Target, the sulfur carrier protein ThiS from Alphaproteobacteria: MTQNKIQVFINGKKKTFDKQNNLQTLLKDLKISNNGIAIEINCSVIPKSQYKNTFLQNNDKIEIVQFIGGG
Binder, the nanobody that serves as the starting design: QVQLQESGGGLVQAGGSLRLSCAASGRTDRIHAMGWYRQAPGKERELVATILRLGGTIYADSVRGRFTIARDNAKNTVYLQMNSLNPEDTAVYYCNADTFESARSTFDKYWGQGTQVTVSS

Computed backbone of the complex, before any changes:
């Protein structure tokens, strides 16, 4: 693996990701809208205002859920 | 694929407490969040609280500090402890589970049948 490539777990599924990209880029790659979602990284819920300022590390566990009325 | 059974609703005086339970069965290995929504007459169903797979919690502003969600993973059960209840908390409370189907990359929502909570003044 290159130094920038990391492995993360998204809803239990392994994904290779470039660690220089932020959480907003991850959502774009997954084709998931920001509307009506919540994201947990390693037991911490990430506020939507922080998606562009949040970066991932190797072996991060990410859980993405959608809520009623936001989706 | 997922069945949800709520219990613990009822009638309570303002200022009182209730504890709701929701047991999940079926394909519980795919549940990524469990929680509670509520619906009062004439209003839309709204999120109350949810707990995500890794333990993160989310609360509606109207219940923050009064309600606590917790999960017993061994029993596939979530609990909603409701303290300092007021009449505006009166609603049907629905347990919800969110699953992720990896084969299609889709989110699915499952609902219980609801339990009535009535808070009298």

ThiS is a small protein that carries sulfur for thiamine synthesis. Residues are numbered sequentially along each chain as shown, not by an antibody scheme. The structures and the verdicts on binding are all computed; none is measured.

The target site mixes greasy and charged surface. Ile64, Val65, Phe67 and Ile68 offer a hydrophobic strip, with Ile32 and Val45 nearby, while Glu40 and Glu63 add negative charge and Asn11 a polar edge. In the starting model, binder CDR1 reaches Asn11 and Glu63 through His32. CDR2 runs along Glu40, with backbone hydrogen bonds from Leu54, Gly55 and Gly56. CDR3 covers the strip with Phe107 and Lys109, and Phe100 touches Asn11.

The first mutant, L54I/I58L, changes two CDR2 residues of the starting design. It is entered as a predicted regression from the best design so far, and a large one. In the starting design Leu54 touches Glu40, Asn42, Cys43, Lys61 and Glu63 of the target, and Ile58 touches Val45 and Phe67. The mutant's modelled placement is too uncertain to show what replaces these contacts, and the two substitutions cannot be separated. The starting design stands.

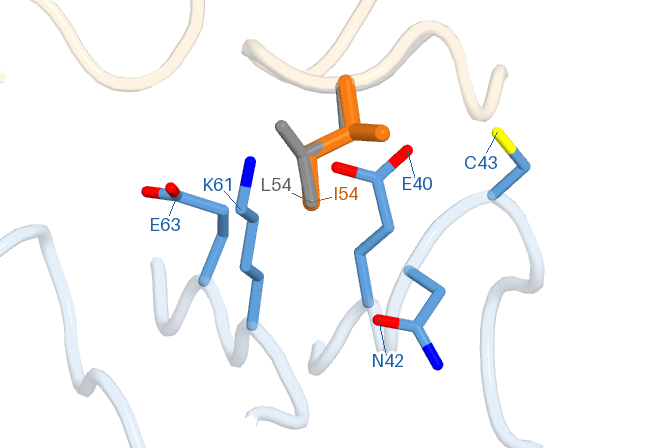
Close-up of L54I, with the old side chain in gray, the new one in orange and the target's Glu40, Asn42, Cys43, Lys61 and Glu63 in blue. These views use one predicted model apiece and draw its polar contacts as dashes; some don't hold up in repeat predictions, and the text doesn't count them.

The next mutant carries one substitution, L54P, at the same CDR2 position. It is probably a much worse binder, by prediction. Leu54 gives Glu40 a hydrogen bond from its backbone, and proline has no backbone N–H to offer, which may be part of the trouble. No dependable placement is modelled, so the contacts cannot confirm this. The starting design is kept.

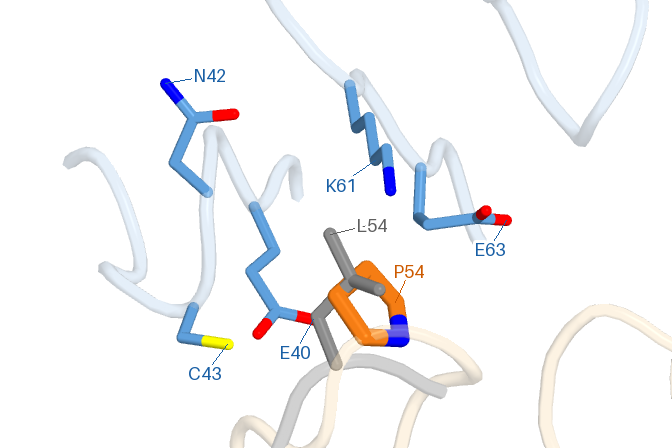
Close-up of L54P beside the target's Glu40, Asn42, Cys43, Lys61 and Glu63.

T50S trims a CDR2 side chain by one methyl group. Predicted affinity after T50S stands about level with that of the best design so far. Thr50 rests against the target's Phe67, and Ser50 does the same, so the lost methyl seems to matter little here. With nothing gained, the starting design is retained.

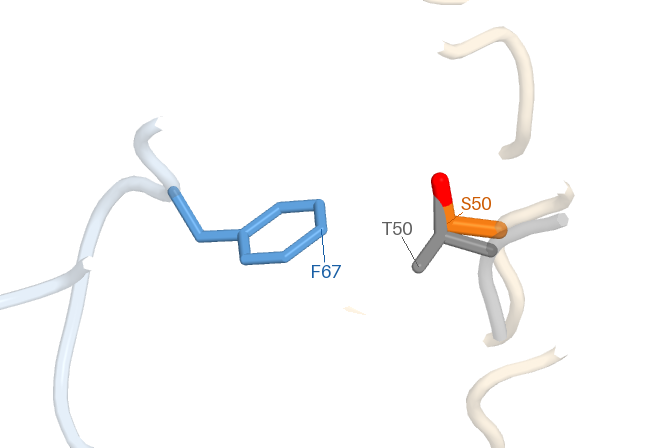
Close-up of T50S beside the target's Phe67.

A33Y/L54A enlarges a small CDR1 residue and shortens Leu54 in CDR2. Grafting the pair onto the best design so far is predicted to loosen its grip on the target. Ala33 sits against Val65, and Leu54 has the broad contacts already described. The new placement is uncertain, so the model does not show whether the added bulk, the lost leucine or both are responsible. The starting design stays in place.

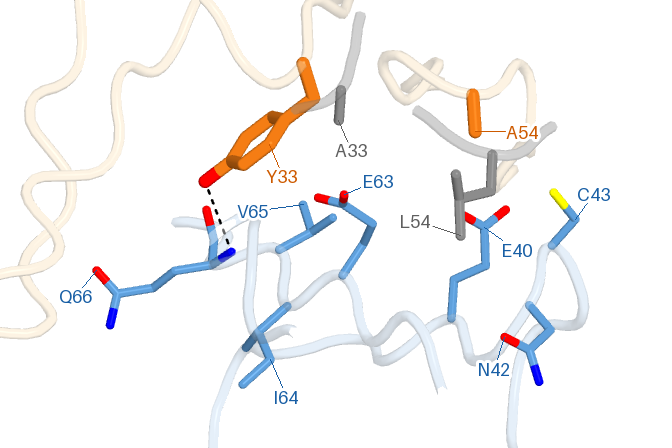
Close-up of A33Y and L54A, with the target's Glu40, Asn42, Cys43, Glu63, Ile64, Val65 and Gln66.

D98S replaces a charged CDR3 residue with a small polar one. It would seem that D98S leaves predicted affinity for the target about where it was. Asp98 only grazes Val65 and Gln66, and Ser98 only grazes Gln66. A side chain with so little contact probably has little to lose. The substitution is not carried forward.

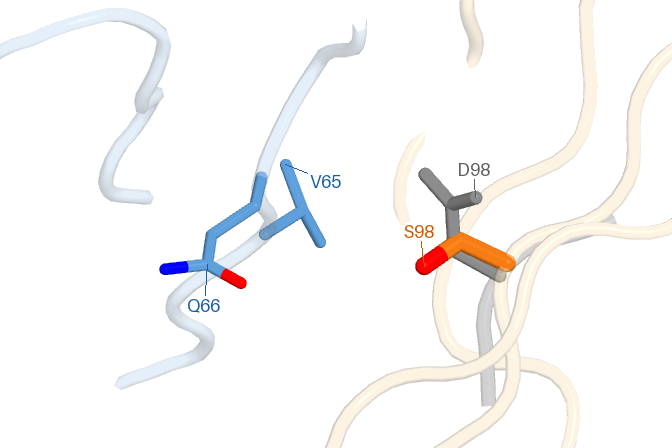
Close-up of D98S beside the target's Val65 and Gln66.

L52F puts an aromatic ring in the middle of CDR2. The mutant is entered as a predicted improvement on the best design so far. Leu52 touches Glu40 and Val65; Phe52 keeps both and adds Ala38, Ile39, Val45 and Glu63. The larger, greasy side chain probably suits this mostly hydrophobic patch, and as the only substitution it can take the credit. Asp98 also settles against Val65. L52F is carried forward.

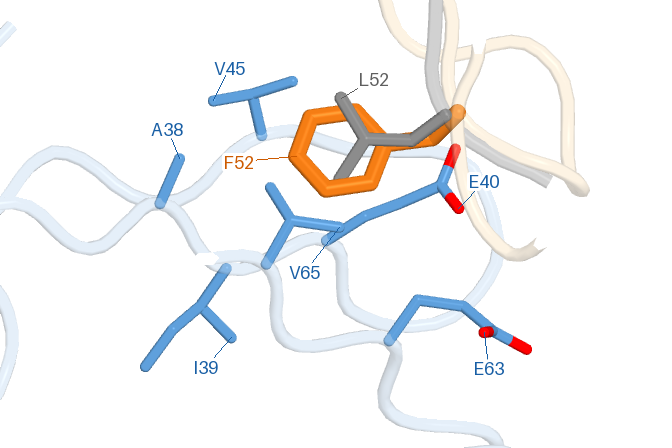
Close-up of L52F beside the target's Ala38, Ile39, Glu40, Val45, Glu63 and Val65.

H32R/D98Y, built on L52F, changes one residue in CDR1 and one in CDR3. It is probably a better binder, by prediction. His32 touches Asn11 and hydrogen-bonds to Glu63. Arg32 keeps the Asn11 contact, hydrogen-bonds to that residue's backbone and forms a salt bridge with Glu63, a natural match of opposite charges. Tyr98 covers Val65, Gln66 and Phe67, where Asp98 touches only Val65. Some contacts are lost elsewhere, including Leu47 with Phe67, and the pair shares the credit. Both substitutions are carried forward.

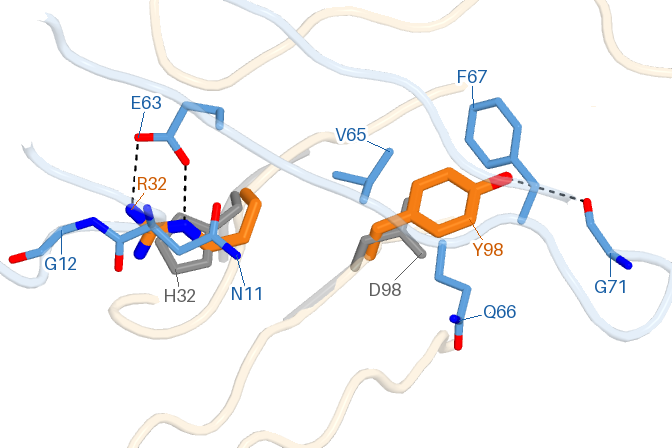
Close-up of H32R and D98Y, with the target's Asn11, Gly12, Glu63, Val65, Gln66, Phe67 and Gly71.

L54G/G56A/Y98I removes one CDR2 side chain, adds a small one nearby and swaps an aromatic CDR3 residue for an aliphatic one. Predicted affinity after these substitutions stands above that of the best design so far. Gly54 gives up all of leucine's side-chain contacts but keeps the backbone hydrogen bond to Glu40, which suggests that the leucine side chain is dispensable. Ala56 keeps its own backbone hydrogen bond to Glu40 and now touches Glu40 and Cys43. Ile98 holds Val65 and Phe67 but releases Gln66. Elsewhere, Phe100 reaches Ile32, and Ser105 hydrogen-bonds to the backbone of Leu30. The three changes are carried forward together, their shares unresolved.

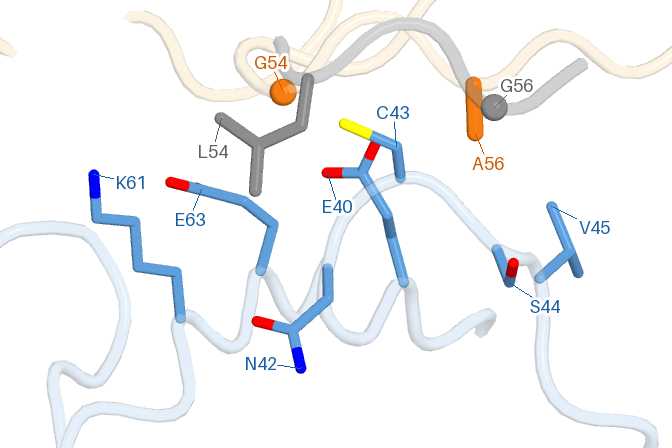
Close-up of L54G and G56A, with the target's Glu40, Asn42, Cys43, Ser44, Val45, Lys61 and Glu63.

R32K/T50S/R53L alters one CDR1 residue and two in CDR2. Grafting the three onto the best design so far is predicted to loosen its grip on the target badly. Arg32 holds Asn11 and Glu63, and Arg53 also lies against Glu63. Leucine at 53 removes a positive charge beside that acidic residue, a plausible cost. The mutant's placement is not dependable, however, and the blame cannot be divided. The previous best is kept.

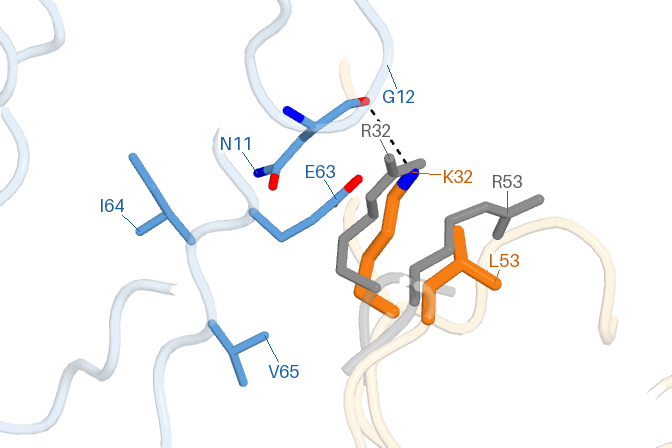
Close-up of R32K and R53L, with the target's Asn11, Gly12, Glu63, Ile64 and Val65.

R32H/I98L restores histidine in CDR1 and reshapes an aliphatic side chain in CDR3. It would seem that the pair leaves predicted affinity for the target lower. His32 still touches Asn11 and hydrogen-bonds to Glu63, but the salt bridge and the bond to Asn11's backbone are gone, perhaps because histidine is shorter and less firmly charged than arginine. Leu98 keeps Ile98's contacts with Val65 and Phe67. Phe100 also loses Ile32, and Ser105 loses Leu30. Neither substitution is adopted.

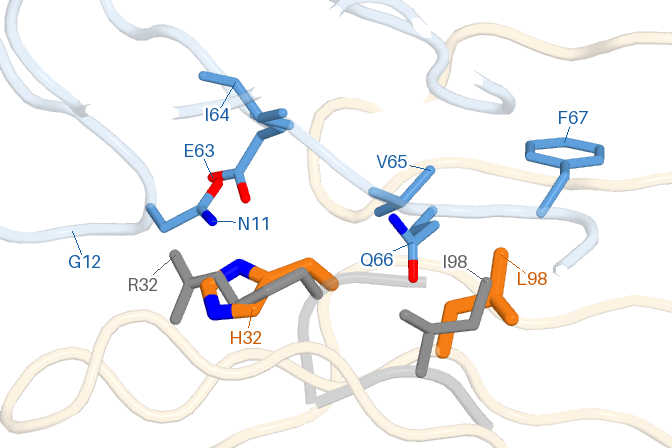
Close-up of R32H and I98L, with the target's Asn11, Gly12, Glu63, Ile64, Val65, Gln66 and Phe67.

D29E/A103S/K109Y makes one change in CDR1 and two in CDR3. The mutant is entered as a predicted improvement on the best design so far. Residues 29 and 103 have no steady contact with the target before or after. Lys109 has a hydrogen bond to Gln66; Tyr109 hydrogen-bonds to that residue's backbone and also lies against Gln66 and Ile68. An aromatic side chain with a hydroxyl plausibly suits this mixed surface, though K109Y is not tested alone. All three substitutions are carried forward.

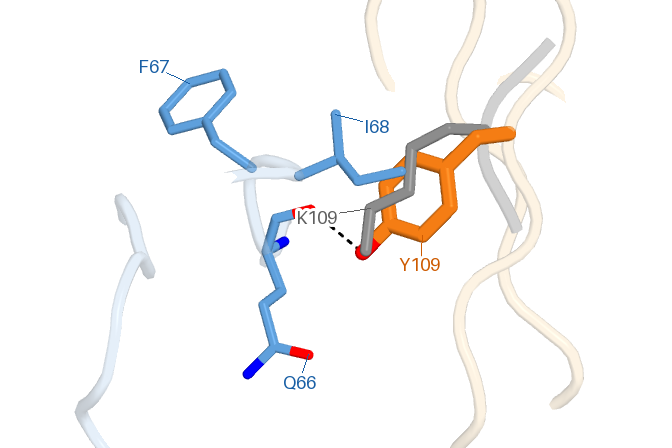
Close-up of K109Y beside the target's Gln66, Phe67 and Ile68.

F52L/G54L/S105G returns leucine to two CDR2 positions and removes a CDR3 side chain. It is probably a worse binder, by prediction. Leu52 keeps Glu40 but loses Ala38, Ile39, Val45 and Val65, as might be expected of a smaller side chain. Leu54 regains Glu40, Cys43, Lys61 and Glu63, which does not rescue the mutant. Gly105 cannot make serine's hydrogen bond to Leu30's backbone. The three effects remain entangled, and the previous best stands.

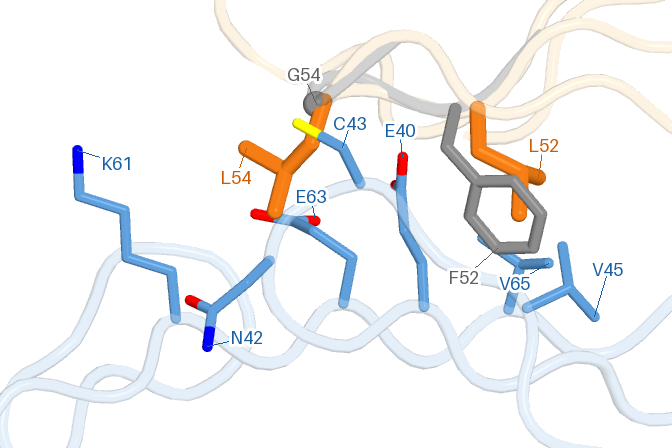
Close-up of F52L and G54L, with the target's Glu40, Asn42, Cys43, Val45, Lys61, Glu63 and Val65.

A33F places a large aromatic ring in CDR1. Predicted affinity after A33F stands far below that of the best design so far. Ala33 merely brushes Val65, whereas Phe33 touches Glu63, Ile64 and Val65. Yet Ile98 loses Val65 and Phe67, and Phe52 loses Val45. The likely reading is that the bulk crowds out neighboring contacts. Alanine is retained.

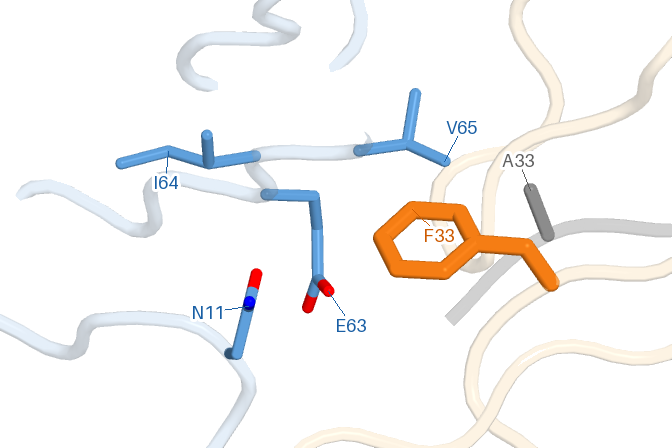
Close-up of A33F beside the target's Asn11, Glu63, Ile64 and Val65.

R32K/G54L/G55D changes CDR1 once and CDR2 twice. Grafting the three onto the best design so far is predicted to loosen its grip on the target badly. Lys32 keeps the salt bridge with Glu63 but loses the hydrogen bond to Asn11's backbone. Leu54 recovers its side-chain contacts, and both CDR2 residues keep their backbone bonds to Glu40. Asp55 may be unwelcome because it brings negative charge close to Glu40, but no single change can be blamed. None is carried forward.

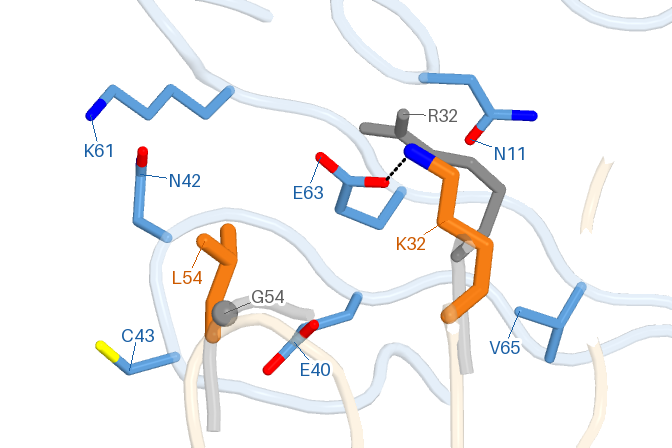
Close-up of R32K and G54L, with the target's Asn11, Glu40, Asn42, Cys43, Lys61, Glu63 and Val65.

R53K/F100E/S102T alters one CDR2 residue and two in CDR3. It would seem that the three leave predicted affinity for the target lower. Lys53 still touches Glu63. Glu100 gains a hydrogen bond to Asn11 but loses Ile32, a greasy neighbor that a charged side chain suits poorly. Thr102 gives up serine's hydrogen bond to Lys13. Phe107 also loses Ile32, and the blame stays shared. The previous best is kept.

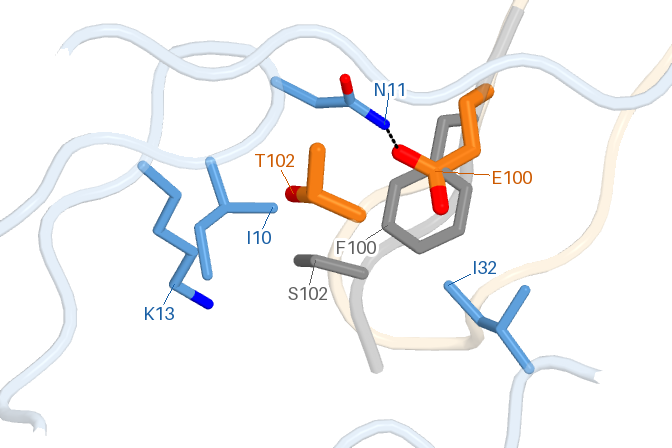
Close-up of F100E and S102T, with the target's Ile10, Asn11, Lys13 and Ile32.

F100L tests a smaller hydrophobic side chain in CDR3. The mutant is entered as a predicted regression from the best design so far. Leu100 keeps Asn11 but loses Ile32, as does Phe107, and Ser105 loses its bond to Leu30. Since this is the only substitution, the aromatic ring itself appears to matter. Phenylalanine stays.

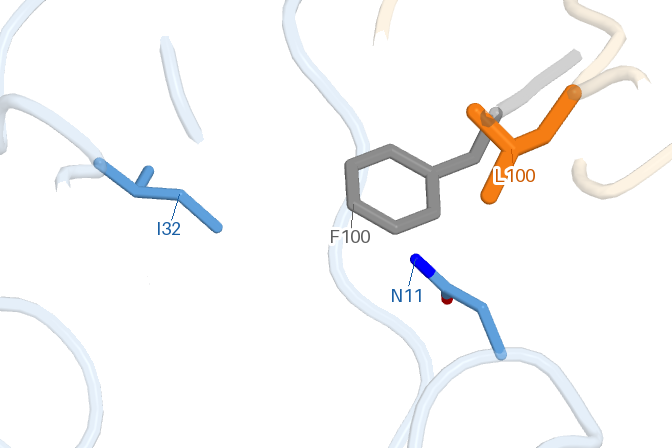
Close-up of F100L beside the target's Asn11 and Ile32.

The overall best is therefore the mutant that added D29E/A103S/K109Y to the earlier gains. It is predicted to bind far better than the starting design.

Final design: QVQLQESGGGLVQAGGSLRLSCAASGRTERIRAMGWYRQAPGKERELVATIFRGGATIYADSVRGRFTIARDNAKNTVYLQMNSLNPEDTAVYYCNAITFESSRSTFDYYWGQGTQVTVSS

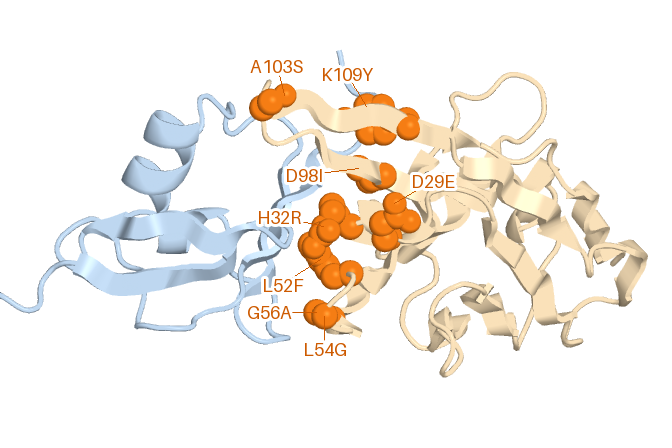
The whole final complex, with the target in pale blue, the binder in pale orange and the side chains that differ from the start as orange spheres.

For this target, the predictions favor a binder that matches each patch in kind. Position 52 wants a broad aromatic side chain against Ala38, Ile39, Val45 and Val65; phenylalanine beats leucine there on its own. Position 100 also wants phenylalanine, which spans Asn11 and Ile32. Position 32 favors arginine, facing Glu63 and Asn11; histidine and lysine appear only in weaker mutants once arginine is in place, though always with other changes. Arg53 is best left alone, on similarly shared evidence. Position 33 should stay small, since phenylalanine alone is costly.

Around Glu40, the backbone hydrogen bonds of residues 54 to 56 deserve protection. Glycine at 54 and alanine at 56 belong to the best design, while proline at 54 is strongly disfavored and an acidic residue at 55 is a risk. In CDR3, isoleucine at 98 and tyrosine at 109 suit the strip from Val65 to Ile68, though both arrived in company. Ser102 and Ser105 supply polar contacts worth keeping. Position 50 tolerates serine when changed alone.